# Fitting a helical minibinder to the loops of a DUF2267 protein

How does a helix grip a surface made largely of loops? This site, on a DUF2267 domain-containing protein from Streptomyces, mixes charged side chains and exposed backbone with small nonpolar patches. Covering a polar group strips away its water, a cost that a binder must repay with new interactions.

Target sequence: MRQKALAEEARVQAAKLAKVADAVRGALKKAAREQSTSSWATLRRRLGSALPRLSADEQIEVLYQVDRNTSPDEPLLSTLLPVNDPGIAPAFRKAAARLGVDLPDDPGDLRDALDADVQRLHDLWRHR

Starting design: SPAADRALEASLKRQIKETIAQWSAIRKSGDESPASIARMAQLRRILRELNTQLRILKRRMAQ

Structure prediction before any mutation:
């Protein structure tokens, strides 16, 4: 009985986080088309109840789900966040690792990699 | 040698195409098991390394 209840709770939470990830992905696509970047605070403001308060682990899961279907030849859409929001960088690094994206340890090299990926995203989404 | 560089370039391009095809096949299957998720992540890592090698090679060939 307890294992069945825990499995149901996990399924409900996964469905909740999937809907959150859909909303976040849409907002980040819009930012990419507008040649801009975003922040977690901006996403919370724009999405309202569609982006509820999340634990650190839930935040990592949402970022993972945002990009799990991103083409392997394309930069991660979630890159639009840490370039402008250093507070999200730890969650972004963990989600990126799960996606198989290795990020530089050196802060300057990381900044350069993020800036390059933002430019690639802007170019990709400029033409739809 | 220039011939060796061209052969390596062709090999890297072929490996990139094959890696993308493997990733895409798993995505098209709809399989979301932990093993398939881990395999897709590994394929993305392989692809990133292959693209890095190709970029370095192209820079060398342009000199």
């Amino acid at each position: 009985m307890r294992q069945k209840a825990l499995a149901e709770e996990a399924r409900v939470q996964a469905a909740k986080l999937a809907k959150v990830a859909d909303a976040v992905r849409g907002a980040l696509k819009k930012a990419a088309r507008e040649q801009s970047t975003s922040s977690w605070a901006t996403l919370r403001r724009r999405l309202g109840s569609a982006l509820p308060r999340l634990s650190a682990d839930e935040q990592i899961e949402v970022l993972y789900q945002v990009d799990r279907n991103t083409s392997p030849d394309e930069p991660l859409l979630s890159t639009l966040l840490p370039v402008n929001d250093p507070g999200i960088a730890p969650a972004f690094r963990k989600a990126a690792a799960r996606l198989g994206v290795d990020l530089p340890d050196d802060p300057g090299d990381l900044r350069d990699a993020l800036d390059a990926d933002v430019q690639r995203l802007h170019d990709l989404w400029r033409h739809r | 040698s220039p011939a060796a560089d061209r052969a390596l370039e062709a090999s890297l391009k072929r490996q990139i195409k094959e890696t993308i095809a493997q990733w895409s096949a798993i995505r098209k299957s709809g399989d979301e098991s932990p093993a398939s998720i881990a395999r897709m992540a590994q394929l993305r890592r392989i692809l990133r390394e292959l693209n890095t090698q190709l970029r370095i090679l192209k820079r060398r060939m342009a000199q």

The binder has 63 residues, and every residue numbered 64 or above in what follows belongs to the target. All structures and changes in binding come from computational prediction, with nothing measured in the lab. Each trial alters the working design, the best so far, and is compared with it.

## Trial 1: I37W/R44A

On the binder's second helix, Ile37 grazes the target's Tyr64 and Arg68, while Arg44 hydrogen-bonds to the Thr70 backbone and rests against Pro72. The variant ranks far lower and is dropped.

The model cannot place it reliably. Alanine lacks arginine's reach and side-chain hydrogen-bond donors, a plausible cause, though the bulky tryptophan may contribute.

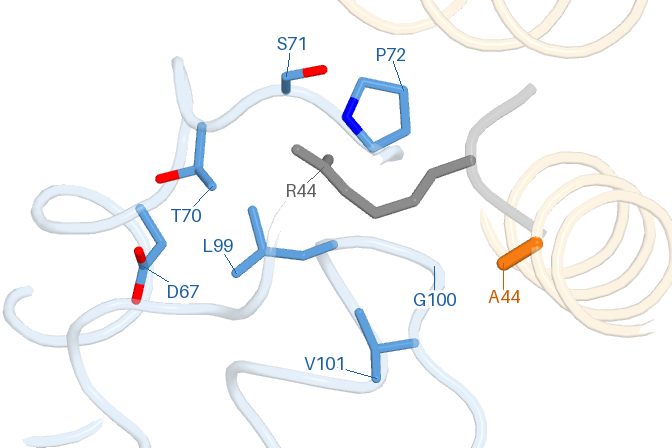
R44A, with the old side chain gray, the new one orange, and target residues including Thr70, Pro72 and Leu99 blue. Only one of the repeated predictions is pictured each time, with dashes for its possible hydrogen bonds; some don't hold up in repeat predictions, and the text doesn't count them.

## Trial 2: I37V/R44I

Ile37, at the edge of Tyr64 and Arg68, shrinks to valine, and Arg44, against Thr70 and Pro72, becomes isoleucine. Predicted binding is much weaker, so the starting design stays.

No convincing complex forms. Since the valine swap is mild, suspicion falls on position 44, where nonpolar bulk cannot supply a hydrogen bond.

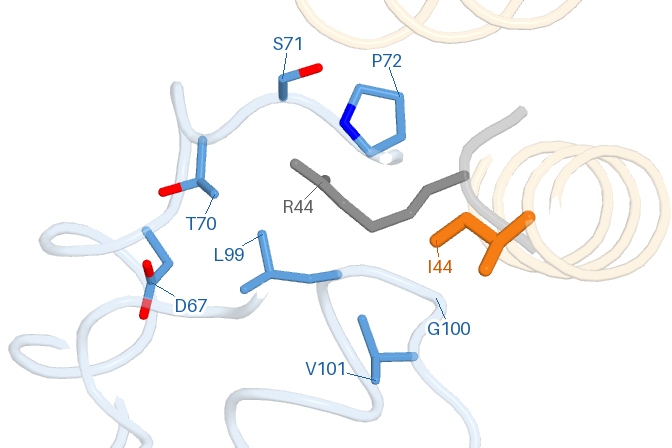
R44I beside target Thr70, Ser71, Pro72 and Leu99.

## Trial 3: I20F/R48Y

Aromatic rings replace first-helix Ile20, which lies against target Asp73, and second-helix Arg48, which brushes Val101. The pair ranks lower and is set aside.

Phe20 meets Pro72 instead, Tyr48 finds no lasting partner, and binder Leu47 loses Asp73. Poorer packing around Asp73 or the missing positive charge could be responsible.

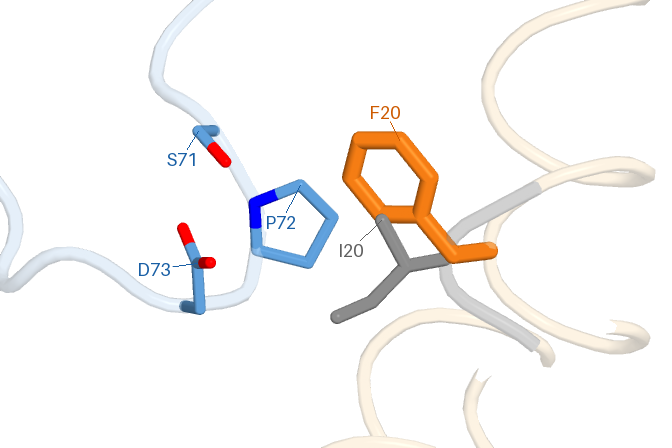
I20F near target Ser71, Pro72 and Asp73.

## Trial 4: E49S/N51V

On the second helix, Glu49 has no consistent target contact and Asn51 only skims Asp73. With both swapped, the modelled interaction gets much stronger, and this becomes the working design.

Neither new residue holds the target steadily. However, binder Arg44 now meets Gly100, and Arg48 settles against Val101 and forms a salt bridge with Asp117. Removing a nearby negative charge may free Arg48 to face the target, but the two swaps cannot be credited separately.

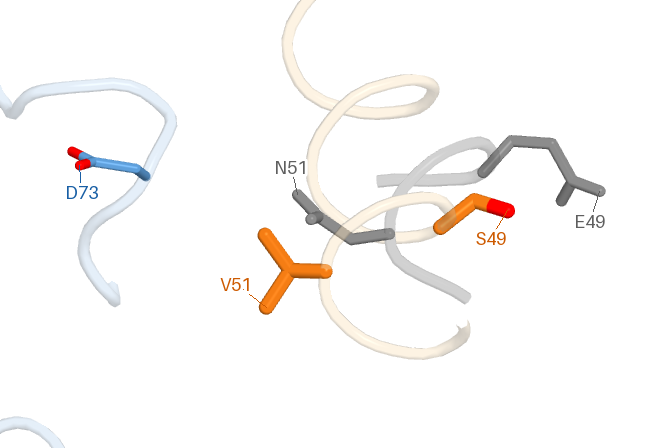
E49S/N51V shown with target Asp73.

## Trial 5: A41Y/R44L

Second-helix Ala41 sits against target Leu99. Arg44 hydrogen-bonds to the backbone of Thr70, Ser71 and Leu99 and contacts Pro72 and Gly100. Replacing both is predicted to be severely damaging, and neither swap is kept.

The binder's position becomes uncertain. Leucine cannot reproduce arginine's polar bridge across the site, and tyrosine may add crowding.

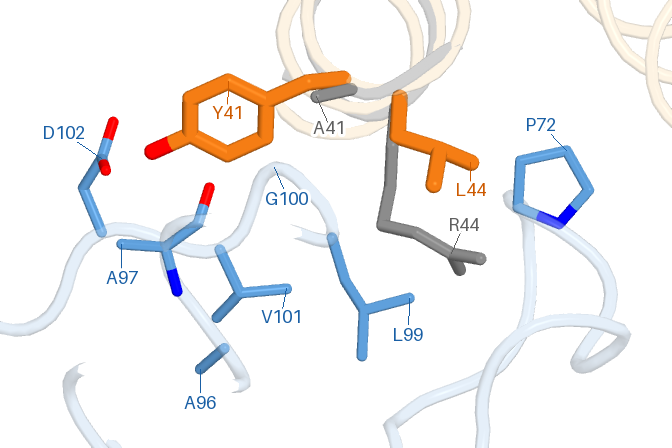
A41Y/R44L laid onto the earlier design's pose, near target Pro72, Leu99 and Gly100.

## Trial 6: E32Q/R55H

Glu32, in the binder's loop, forms a salt bridge with target Arg68. Second-helix Arg55 lies against the like-charged Arg120. This variant is far less likely to bind, by the model, and is discarded.

Gln32 keeps only a glancing contact with Arg68, and His55 has no steady partner. The Arg27 hydrogen bond to Asn69 and the Arg44 contact with Gly100 also vanish. Neutralizing Glu32 may loosen this version of the interface, although histidine could share the blame.

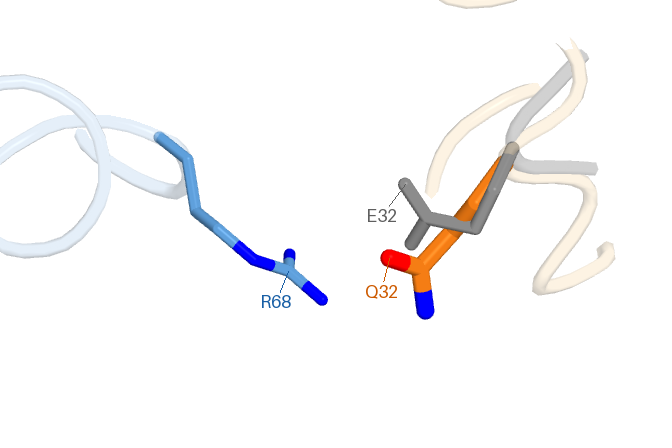
E32Q next to target Arg68.

## Trial 7: R27N/I37L

First-helix Arg27 hydrogen-bonds to target Asn69 and the Arg68 backbone, but brings its positive charge close to that of Arg68. Ile37 lightly touches Tyr64 and Arg98. The variant is predicted to bind more tightly, and both swaps carry forward.

Asn27 hydrogen-bonds to Arg68, Leu37 leans on the same residue, and binder Trp23 gains Ser71. Arg55 also leaves the vicinity of Arg120. Relief of charge repulsion is a reasonable explanation, particularly as the gain comes despite losing the Glu32 and Arg48 salt bridges.

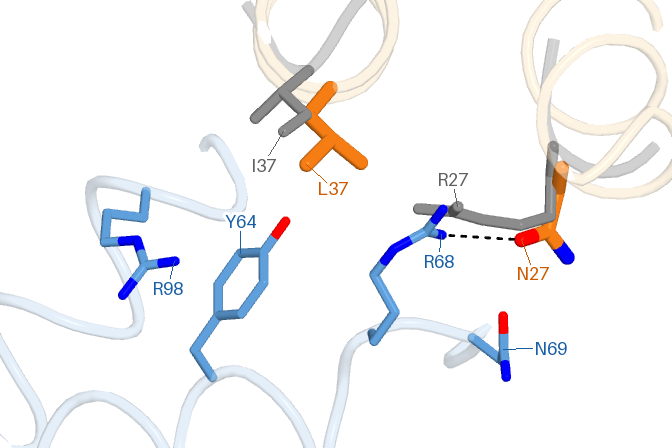
R27N/I37L among target Tyr64, Arg68, Asn69 and Arg98.

## Trial 8: L47A/R55L

Second-helix Leu47 covers target Pro72 and Asp73, whereas Arg55 now has no regular partner. The swaps are predicted to be advantageous and join the working design.

Ala47 retains Pro72, and Leu55 just reaches Arg120. Elsewhere, Ile20 gains Pro72, Arg44 presses against Leu99, and the Glu32 salt bridge returns, while Trp23 loses Ser71 and both Asn27 and Leu37 release Arg68. A smaller residue at 47 may let the helices settle differently, though removing the charge at 55 could also help.

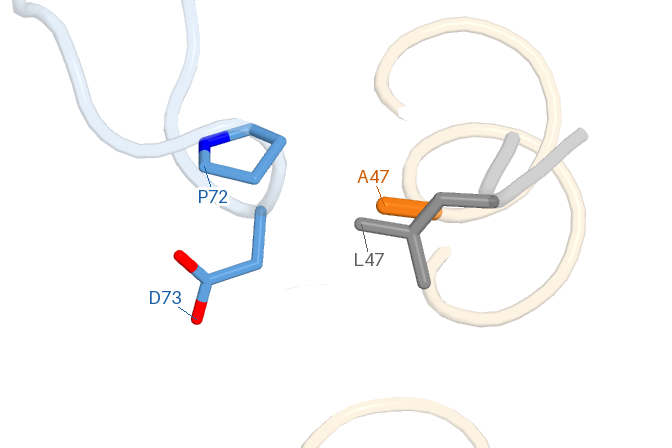
L47A opposite target Pro72 and Asp73.

## Trial 9: W23L/R44I

First-helix Trp23 spreads over target Asn69, Thr70 and Pro72. Arg44 makes its backbone hydrogen bonds while nestling among Pro72, Leu76 and Leu99. The modelled interaction gets far weaker, and the swaps are rejected.

No dependable binding geometry emerges. This matches the other Arg44 replacements, so the separate cost of losing the tryptophan ring is unknown.

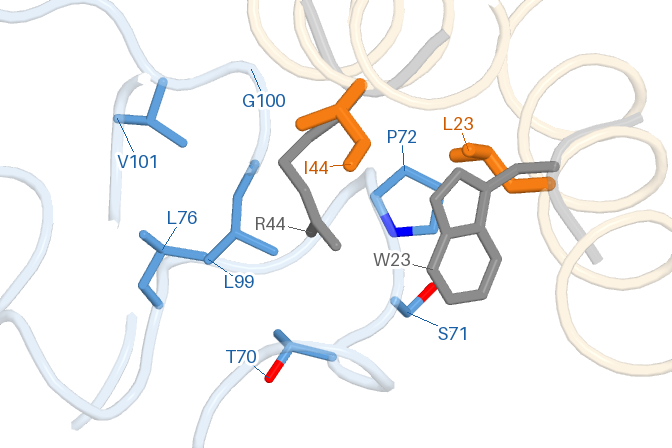
W23L/R44I laid onto the earlier design's pose, with target Thr70, Pro72, Leu76 and Leu99.

## Trial 10: A47V/I56A

Ala47 touches target Pro72, while Ile56, farther along the helix, makes no persistent contact. The variant ranks about the same, leaving the working design unchanged.

Val47 reaches both Pro72 and Asp73, and Ala56 stays off the interface. There seems to be room for valine, though the added contact brings no evident benefit.

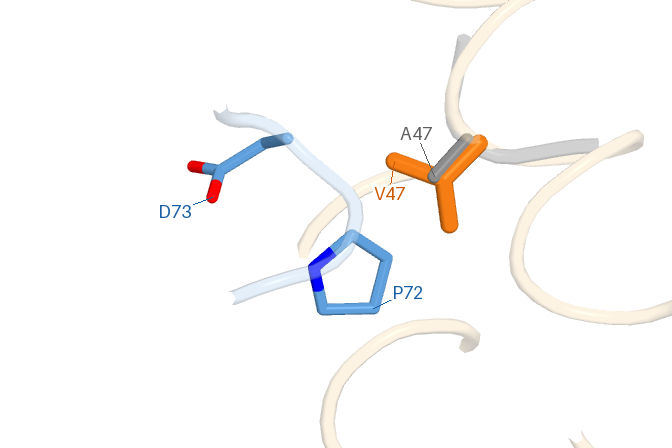
A47V beside target Pro72 and Asp73.

## Trial 11: L37D/A47R

Charged residues replace Leu37, which grazes target Tyr64, and Ala47, which sits on Pro72. The variant is predicted to bind more weakly and is not kept.

Yet Asp37 gains a hydrogen bond to Tyr64 and a salt bridge with Arg68, while Arg47 bonds to the Pro72 backbone and touches Asp73. Binder Trp23 and Asp31 gain contacts too. Against this, Ile20 loses Pro72, Asn27 loses Asn69, and Arg48 loses Val101. The new interactions may not repay those losses and the cost of partly burying charges.

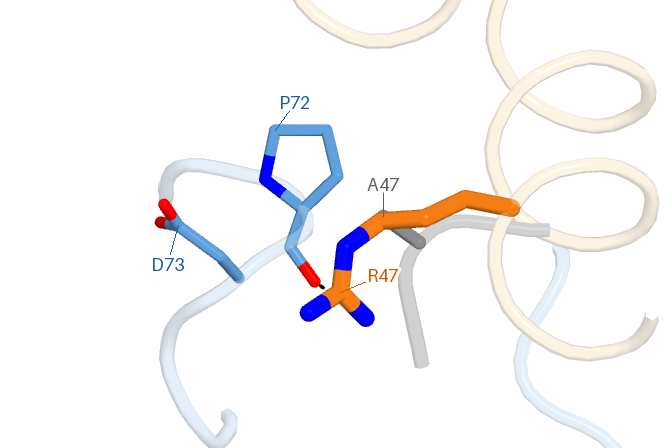
A47R with target Pro72 and Asp73.

## Trial 12: A41Q/L43V

Both second-helix residues make only faint contact, Ala41 with target Arg98, Leu99 and Gly100, and Leu43 with Pro72. The swaps are predicted to be tolerated, without a gain, and are not adopted.

Gln41 hydrogen-bonds to the Arg98 backbone and lies along Arg98 and Gly100. Val43 has no stable contact, and Arg44 loses its packing against Leu99. Gains and losses may simply cancel.

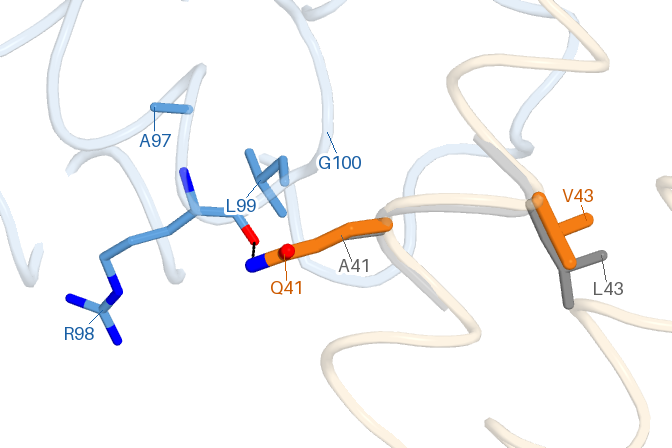
A41Q/L43V near target Arg98, Leu99 and Gly100.

## Trial 13: I20Q/A41M

Ile20 rests on target Pro72 and Asp73, and Ala41 skims the stretch from Arg98 to Gly100. Predicted binding is essentially unchanged, so the working design stands.

Gln20 keeps Pro72, binder Ile16 picks up Asp73, and Met41 lies against Arg98 and Gly100. Both positions appear able to accommodate a flexible side chain.

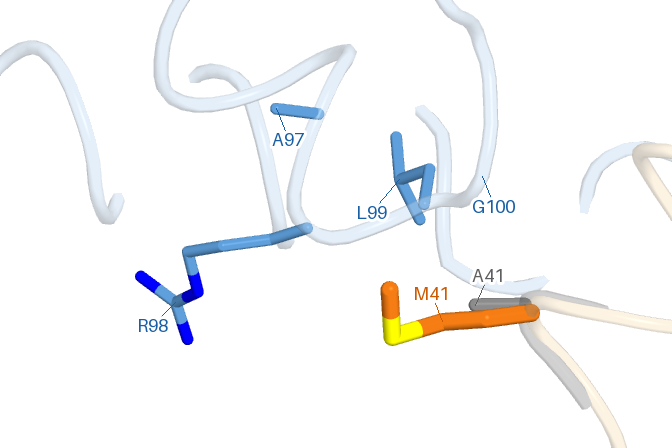
A41M alongside target Ala97, Arg98, Leu99 and Gly100.

## Trial 14: R45V/R48I

Second-helix Arg45 contacts target Gly100 and pairs with Asp102. Arg48 contacts Val101 and, in the working design, again pairs with Asp117. With both replaced, the design ranks far lower and is dropped.

The model finds no trustworthy arrangement. Short nonpolar side chains cannot form those salt bridges, which probably explains the decline, although each arginine's share is unresolved.

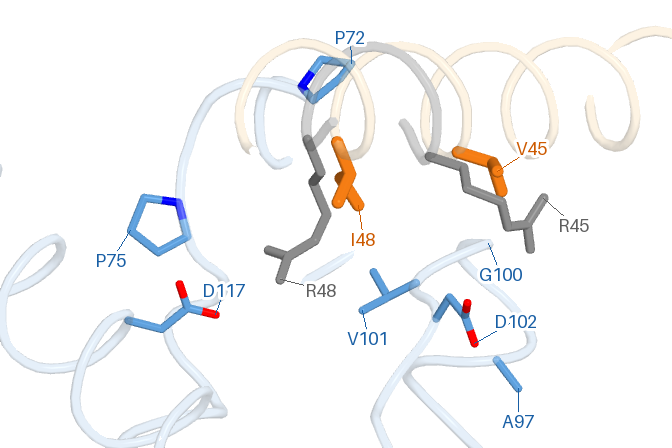
R45V/R48I near target Gly100, Val101, Asp102 and Asp117.

## Trial 15: W23Y/R48W

Trp23, over target Asn69, Thr70 and Pro72, takes a smaller ring, while Arg48, the partner of Val101 and Asp117, becomes tryptophan. By the model, binding is much less likely, and neither swap survives.

The complex is poorly defined. Tryptophan cannot complement the charge of Asp117, and tyrosine may cover the target loop less fully.

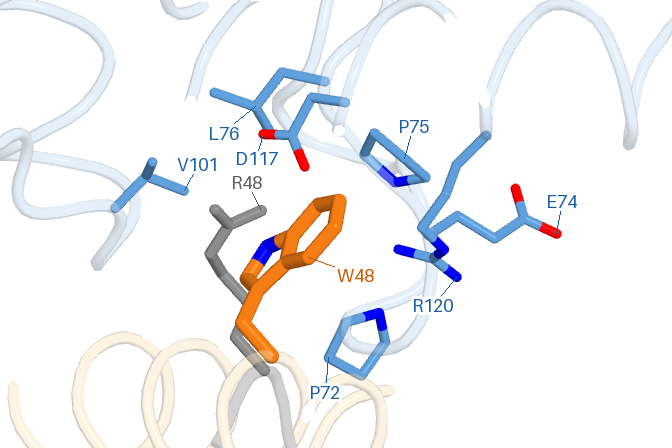
R48W laid onto the earlier design's pose, with target Pro75, Val101, Asp117 and Arg120.

## Trial 16: N27T/R48F

Asn27 hydrogen-bonds to target Asn69, and Arg48 engages Val101 and Asp117. Swapping both makes the modelled interaction far weaker, so the working design is retained.

The binder cannot be placed with confidence. Every variant lacking Arg48 ranks lower, which points toward that loss, though each also carries another swap.

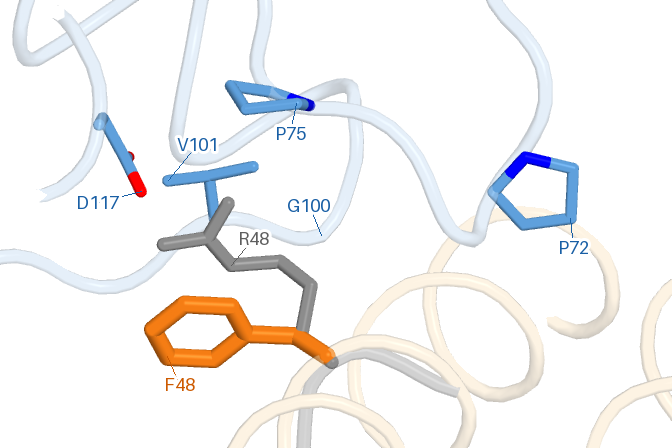
R48F among target Pro72, Pro75, Val101 and Asp117.

## What this target wants

The best design is the one from trial 8, carrying R27N/I37L/L47A/E49S/N51V/R55L. It ranks far higher than the start, and its interface is predicted with confidence.

Final design: SPAADRALEASLKRQIKETIAQWSAINKSGDESPASLARMAQLRRIARSLVTQLLILKRRMAQ

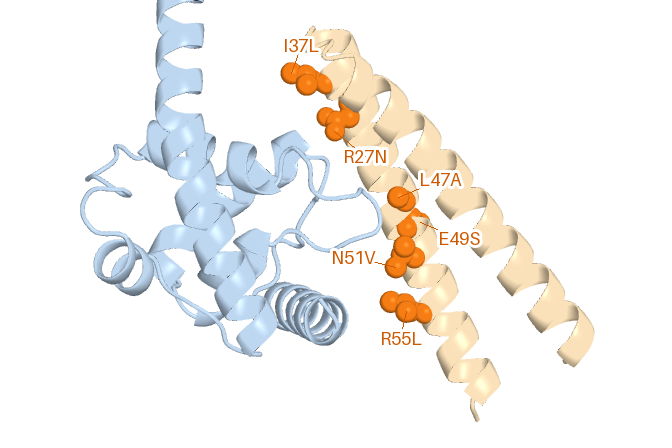
The final complex, with the target pale blue, the binder pale orange, and side chains that differ from the start as orange spheres.

The predictions favor arginines along the binder's second helix: Arg44 to hydrogen-bond with the target backbone at Thr70, Ser71 and Leu99, and Arg45 and Arg48 to pair with Asp102 and Asp117. Around the target's Pro72 and Asp73, they favor the broad ring of Trp23, a small residue at 47, and modest packing from Ile20 and Val51. Near target Arg68 and Asn69, the preferred combination is acidic Glu32 with neutral, polar Asn27. Position 20 also tolerates glutamine, and position 41 glutamine or methionine.

The predictions argue against nonpolar or aromatic replacements for those arginines, and against adding charges at 37 and 47 together, even when new contacts appear. Because every swap is tested with a partner, these preferences for individual positions remain inferences.